# Designing a minibinder against filamentous hemagglutinin

The target is filamentous hemagglutinin from Bacillota, possibly a single domain of it.

Target sequence: MKSSSGGNHPRSASEGTVKDTNEGLYKRGGFRKGARANAESEAPKNVSGKMICPTCGKDIPDSITINTKNGPVKRIGYDLDHYPDTWAERVASMKAGEVPPTRAEVLDEYNARLRVQCHECNISHKYEGVEGTYKGVNKDD

Starting minibinder sequence: MREIIENAADDYLVYINDLGLLEQSDAEIVKMIRKTLDKKGIKVDLSDSQILYYYRQYRKELDQ

Modelled complex:
């Protein structure tokens, strides 16, 4: 079931470090370059080869601007979405198992089954678990 | 020590991902990791180069 079992270097949360050890096991982590590249490769595209959002159909811009407390910031035009199971659902599933995962296994799951989604759809939470109906015009591998 | 730096790096990576930012300069990475450790009350006796070394090793593992 887990795609990255075996040869990983296990990291134990029980090394007796800080008081956050058990709280850190299921926390989010970084997205891998390979996972991002795969999501971009699988994203639906329009006739120009530009990514479109699977849940609303809008073109994914190269960048968007968000307002922060330090002023406006230019950012990437999409988010990576955990689909069809949300991150919360995946954490619940891992906690229900008889054996706790390693931190490495949690990070593997964090990077599994990601799709490109426009920032607006992602932050709306309207499309959690919802299959995107906008398939684009390119062959989808 | 490795686990401590990796945990702080996770916070940094989530932060930049939530903002949709590309990877920052080495100086900014070190600054953010030290800020996270300070917020958690964790003191490390590591140079900037040592922090970057742990971060880069962790990044390689993440990027497989």
């Amino acid at each position: 079931m887990k795609s990255s079992s075996g040869g990983n270097h296990p990291r134990s949360a029980s090394e007796g470090t800080v008081k956050d050890t058990n709280e850190g096991l299921y926390k989010r982590g970084g997205f891998r370059k390979g996972a991002r590249a795969n999501a971009e490769s699988e994203a639906p595209k329009n006739v120009s080869g530009k990514m479109i959002c699977p849940t609303c159909g809008k073109d994914i811009p190269d960048s968007i601007t968000i307002n922060t407390k330090n002023g406006p910031v230019k950012r990437i035009g999409y988010d990576l979405d955990h689909y069809p199971d949300t991150w919360a659902e995946r954490v619940a599933s891992m906690k229900a198992g008889e054996v706790p995962p390693t931190r490495a296994e949690v990070l593997d799951e964090y990077n599994a089954r990601l799709r490109v989604q426009c920032h607006e759809c992602n932050i709306s939470h309207k499309y959690e678990g919802v299959e995107g109906t906008y398939k684009g015009v390119n062959k989808d591998d | 020590m490795r686990e401590i730096i990796e945990n702080a790096a996770d916070d940094y990576l989530v932060y930049i991902n939530d903002l949709g930012l590309l990877e920052q300069s080495d100086a900014e990475i070190v600054k953010m990791i030290r800020k996270t450790l300070d917020k958690k009350g964790i003191k490390v006796d590591l140079s900037d180069s040592q922090i970057l070394y742990y971060y880069r090793q962790y990044r390689k593992e993440l990027d497989q």

Every structure and binding effect described here is a computational prediction, not a measurement.

## The outer helices and the first loop

The first candidate carries L62Y in helix 3, which is predicted to disfavor binding relative to the template, the best design so far (here, the starting one). The binder's L62 makes a backbone hydrogen bond to target R32. With tyrosine, no reliable bound arrangement emerges, perhaps because the ring is too bulky here.

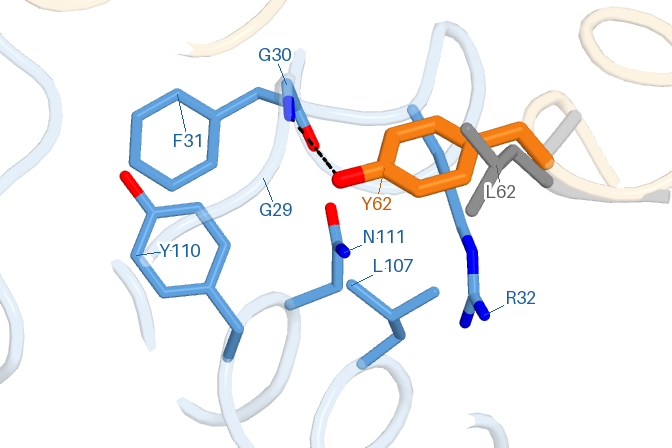
L62Y near target G29 to R32, L107, Y110 and N111, with the old side chain gray, the new one orange and target residues blue. Only one of the repeated predictions is pictured each time, with dashes for its possible hydrogen bonds; only those that persist from model to model count as bonds in the text.

Engineered into the template, R2K is predicted to leave binding about the same. Neither arginine nor lysine at this early position in helix 1 keeps steady contact with the target, and both are positive. The binder's placement shifts, but the template is unchanged.

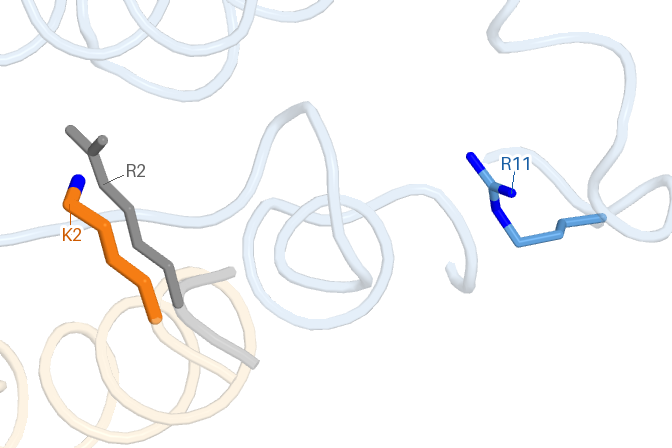
R2K, shown with target R11.

L19K/L21Q/D63E may render the binder far less potent at binding. Binder L19, ending helix 1, grazes target I66 and R75, while loop residue L21 brushes target V73 and K74. In helix 3, D63 lies against target K33 and hydrogen-bonds to its backbone. The candidate has no dependable docked structure, and the cost of making two leucines polar cannot be separated from that of lengthening the acid.

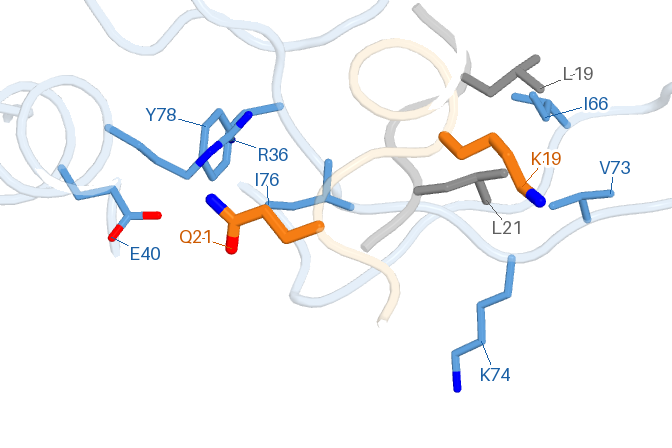
L19K and L21Q laid onto the template's pose, near target I66, V73, K74 and I76.

## Helix 1 along the target's glycine-rich loop

Following D18H, the binder is predicted to bind more weakly. Its D18 forms a salt bridge with target R28, and the histidine version cannot be placed with confidence. Histidine is mostly uncharged at neutral pH, so it is probably a poor partner for the arginine.

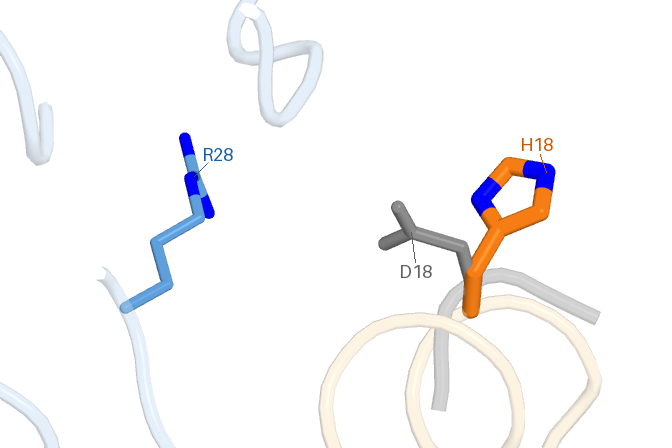
D18H beside target R28.

V14P, within the binding region, is predicted to strongly disfavor binding. The binder's V14 rests against target R28 and G29, whereas the proline candidate finds no convincing fit. Proline lacks the amide hydrogen needed in mid-helix and may distort this closely fitted surface.

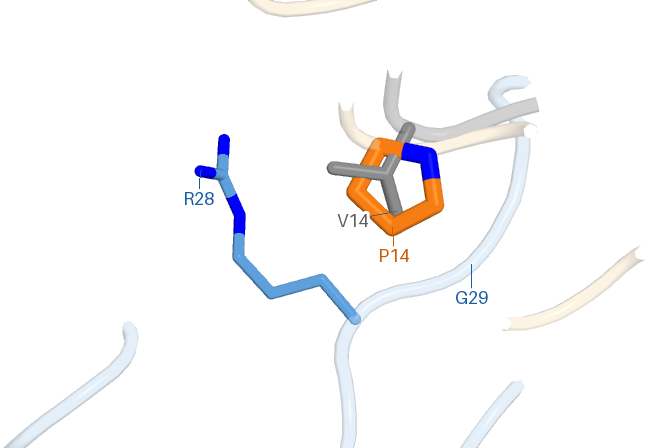
V14P beside target R28 and G29.

Introduced into the template, R2K/N17D/L62A tightens predicted binding greatly, and this candidate becomes the new template. The binder's N17 simply lay against target F31. In a shifted pose, D17 keeps that contact, hydrogen-bonds to the F31 backbone and forms a salt bridge with target R36. Binder A62 retains the backbone hydrogen bond to target R32 and now also nestles against it, while K2 has no steady partner.

A carboxylate suits a site offering both a backbone amide and an arginine. Still, the substitutions arrive together, so none can claim the gain alone.

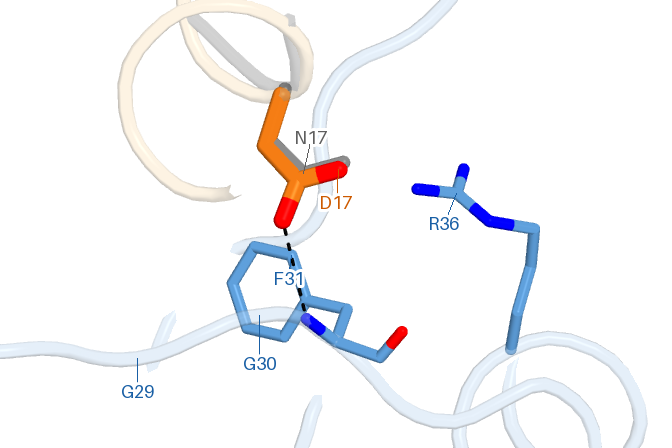
N17D among target G29, G30, F31 and R36.

D17N/R56K/A62L may leave the binder less potent than this new template. Back as asparagine, binder residue 17 only skims target G29 to F31 and R36, losing its hydrogen bond and salt bridge. The pose moves: L62 trades the contacts with target R32 for a backbone-to-backbone hydrogen bond with target K33, and binder D63 loses its bond to that backbone. Position 56, in helix 3, has no steady contact either way. The result is consistent with D17, A62 or both contributing to the earlier gain.

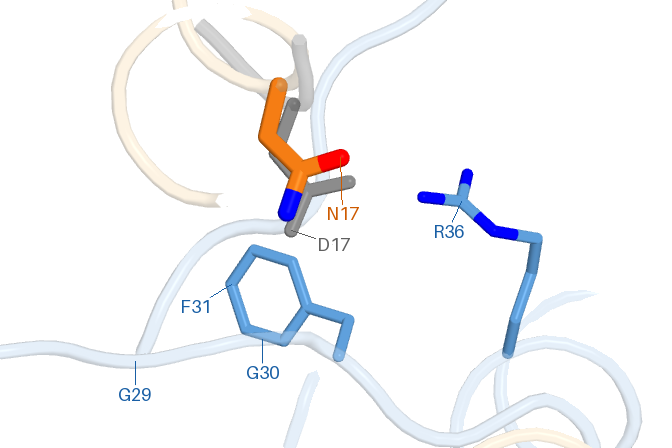
D17N among target G29, G30, F31 and R36.

Following L13V, predicted binding is much weaker. The binder's L13 lies over target G30, and valine touches both G29 and G30, so the contacts do not explain the loss. Valine's shorter reach and lower preference for helices are possible causes.

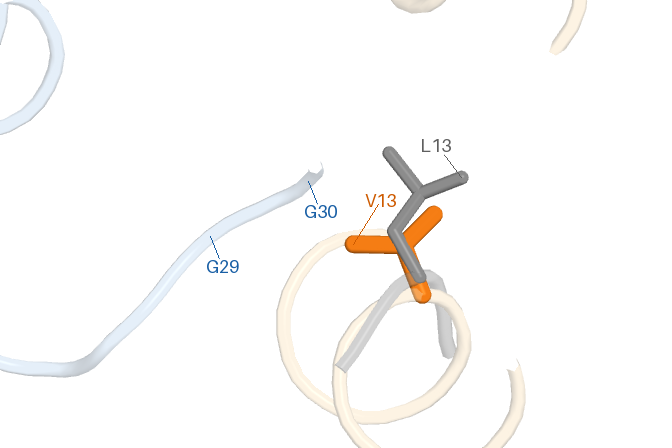
L13V over target G29 and G30.

## The acidic side chains of helices 1 and 3

Within the binding region, D63L is computed to disfavor binding heavily. The binder's D63 sits against target K33 and hydrogen-bonds to its backbone. Leucine instead leans on target G30 and R32 and bonds to K33 backbone to backbone. These contacts apparently cannot replace a short acidic side chain beside a basic stretch of the target.

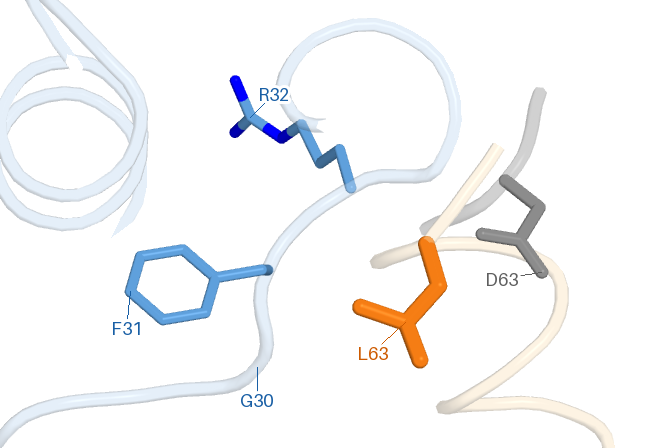
D63L near target G30, F31 and R32, with the old binder laid onto the new pose.

Built into the template, D18N/L22R/D63S loosens predicted binding sharply. Binder N18 gives up the salt bridge to target R28 and only grazes target R75. S63 loses the hold on target K33 and just reaches target G34, while loop position 22 brushes target I76 as either residue.

The binder shifts, pairing its E23 with target K33 and setting its Y58 against target L107, but these gains do not compensate. Removing two acids and adding an arginine plausibly works against so positive a surface.

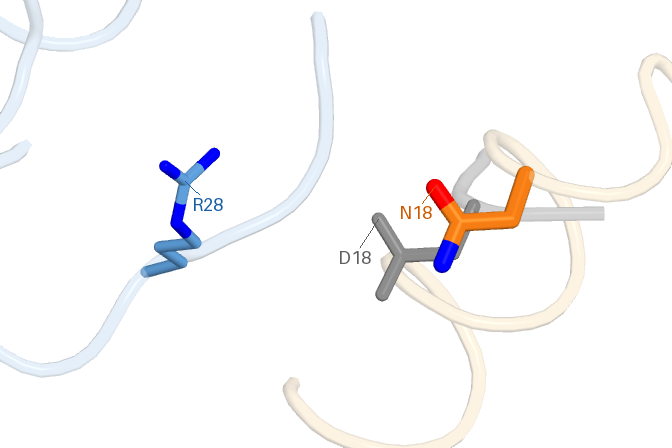
D18N beside target R28.

D11E may make the binder far less potent. Its D11 forms a salt bridge with target K27, whereas glutamate has no steady partner. In the altered pose, binder D10 moves from target G29 to K27, and binder L19 gains a backbone hydrogen bond to target R75. The charge is unchanged, which suggests that side-chain length matters here.

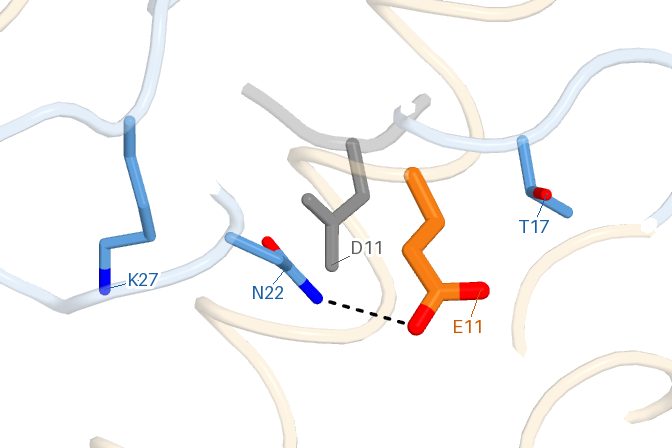
D11E near target T17, N22 and K27.

## From the middle of helix 1 into the turn

Following V14L, the binder is expected to bind far more weakly. Valine's contact with target R28 and G29 gives way to a complex with no trustworthy arrangement. Leucine is comfortable in helices, so taken with V14P, this suggests that the site needs valine's compact shape as well as an intact helix.

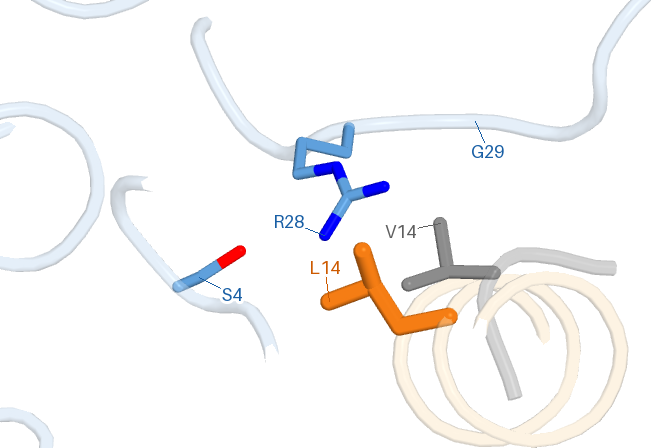
V14L near target S4, R28 and G29.

G20D/Y58L/A62G, in the binding region, is predicted to disfavor binding severely. The binder's G20, in the loop after helix 1, makes a backbone-to-backbone hydrogen bond with I76 on a target strand. In helix 3, Y58 lightly touches target L107, and A62 holds target R32. The candidate does not dock convincingly. Losing glycine from the turn and adding it to a helix could each be costly.

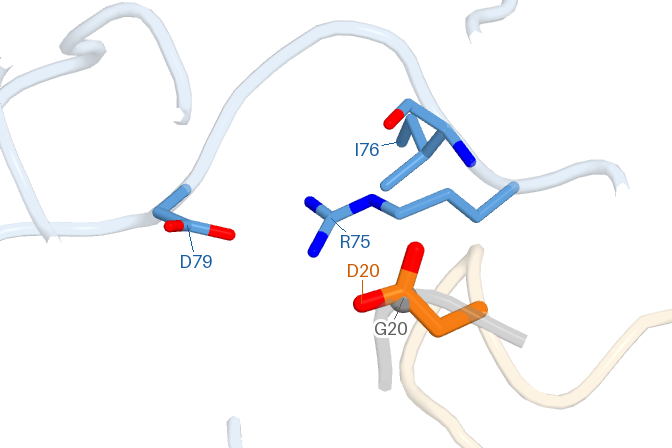
G20D laid onto the template's pose, near target R75, I76 and D79.

Placed in the template, D17L greatly loosens predicted binding, leaving no well-defined complex. Leucine might suit the ring of target F31, but its side chain can neither hydrogen-bond to that backbone nor pair with target R36. This single substitution supports the view that the aspartate's polar contacts matter.

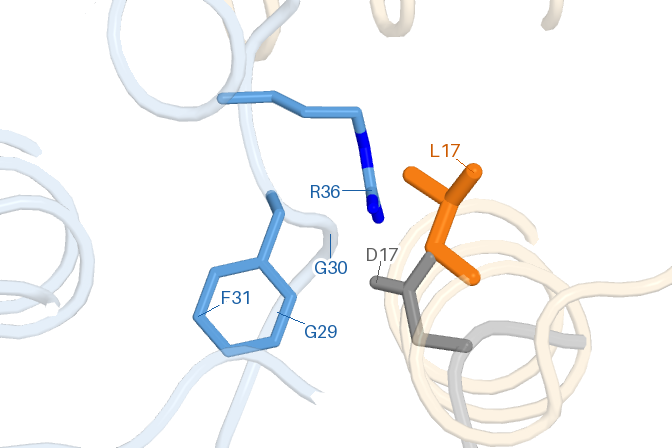
D17L laid onto the template's pose, among target G29, G30, F31 and R36.

G20E may render the binder much less potent. Glycine bonds to the backbone of target I76, and with glutamate the binder's position becomes uncertain, even though target R75 is nearby. The turn probably needs glycine's backbone freedom or its lack of a side chain, which would also fit the candidate containing G20D.

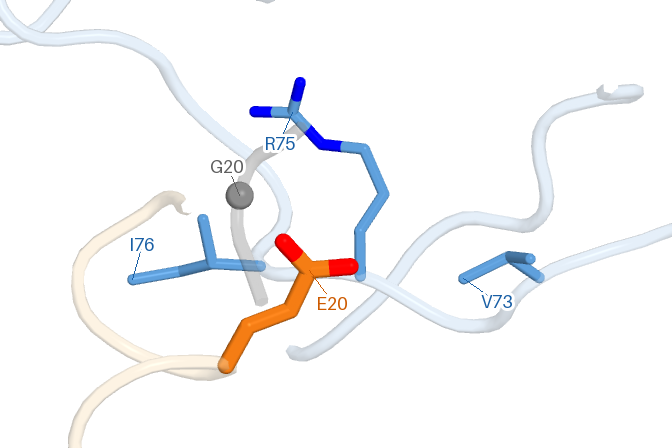
G20E laid onto the template's pose, near target V73, R75 and I76.

## The R103 contact and helix 3

Following D10E, computed binding is far weaker. The binder's D10, in helix 1, lies against target G29 and forms a salt bridge with target R103. Glutamate keeps that bridge and adds one to target K27, but the G29 contact goes and the pose shifts. An extra ion pair seemingly does not repay the loss of a close fit.

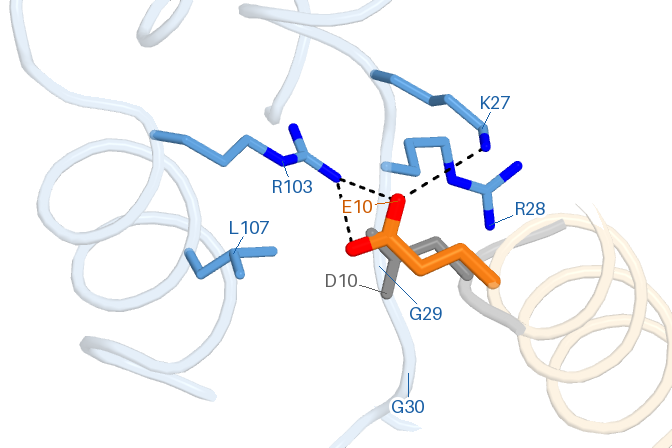
D10E near target K27 to G30, R103 and L107.

D10Y, at the same spot in the binding region, is predicted to disfavor binding strongly. No credible pose is found. Tyrosine cannot form the salt bridge to target R103 and is probably too large to lie beside target G29.

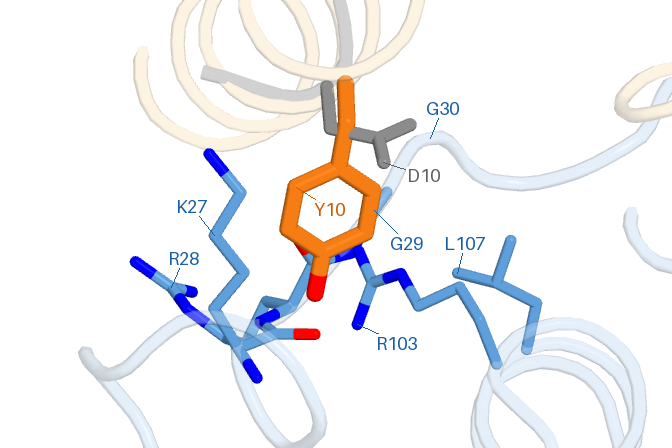
D10Y laid onto the template's pose, near target K27 to G30, R103 and L107.

Engineered into the template, R56K tightens predicted binding, and the substitution is carried forward. Neither residue at this helix 3 position touches the target steadily, so the contacts offer no explanation. The result does suggest that the earlier loss with D17N/R56K/A62L came from the other substitutions.

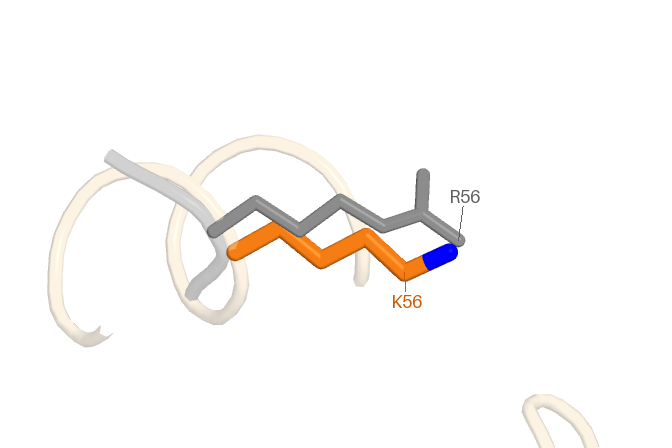
R56K, with no target residue close enough to be drawn.

D11E/R59Q/A62V may leave the binder far less potent than the updated template. There, binder D11 pairs with target K27, while in helix 3 R59 skims target G30 and F31, and A62 only brushes target R32. The candidate lacks a reliable bound structure. D11E was already very unfavorable alone, so little can be concluded about the other two.

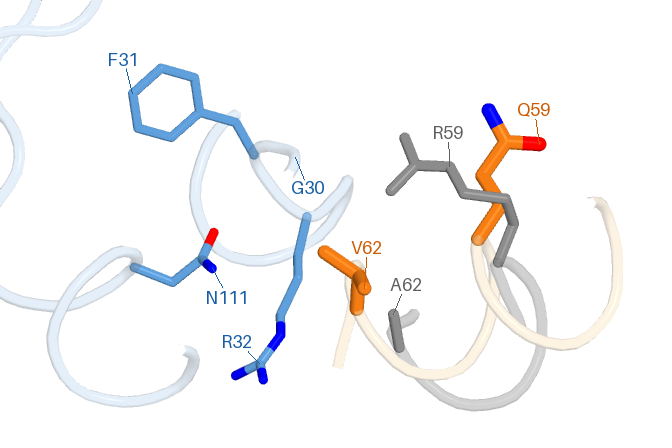
A62V and R59Q laid onto the template's pose, near target G30, F31, R32 and N111.

## The complex as a whole

The best design carries R2K/N17D/R56K/L62A. It is predicted to bind far better than the starting design, with a confidently modelled interface.

Final sequence: MKEIIENAADDYLVYIDDLGLLEQSDAEIVKMIRKTLDKKGIKVDLSDSQILYYYKQYRKEADQ

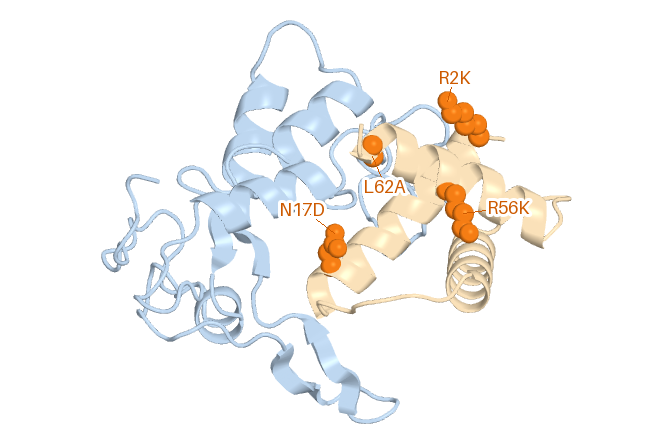
The final complex, with the target pale blue, the binder pale orange and side chains that differ from the start as orange spheres.

The predictions favor a binder that lays helix 1 along the target's K27 to F31 loop and meets the surrounding positive charges with aspartates. Binder D10 pairs with target R103, D11 with K27, D17 with R36 and the F31 backbone, and D18 with R28. From helix 3, binder D63 holds target K33. Between the acids, binder L13 and V14 supply a close nonpolar fit over target R28 to G30.

In the turn, the predictions favor glycine at binder position 20 for the backbone bond to target I76. Binder L21 rests on target V73, and L22 on target R75 and I76, though neither leucine is tested alone. Binder N7 hydrogen-bonds to target K27 and binder K40 sits near that same positive charge, but neither is varied. Alanine at 62 belongs to the best combination without being proven on its own, and lysine at 56 helps for reasons the contacts do not show.

The changes to avoid, by these predictions, are removing the interface acids, lengthening D10 or D11 to glutamate, swapping L13 or V14 for even a similar nonpolar residue, putting an acid at 20, and placing tyrosine at 10 or 62. This target appears to want negative charge delivered at the right distance by side chains that let the helix stay close.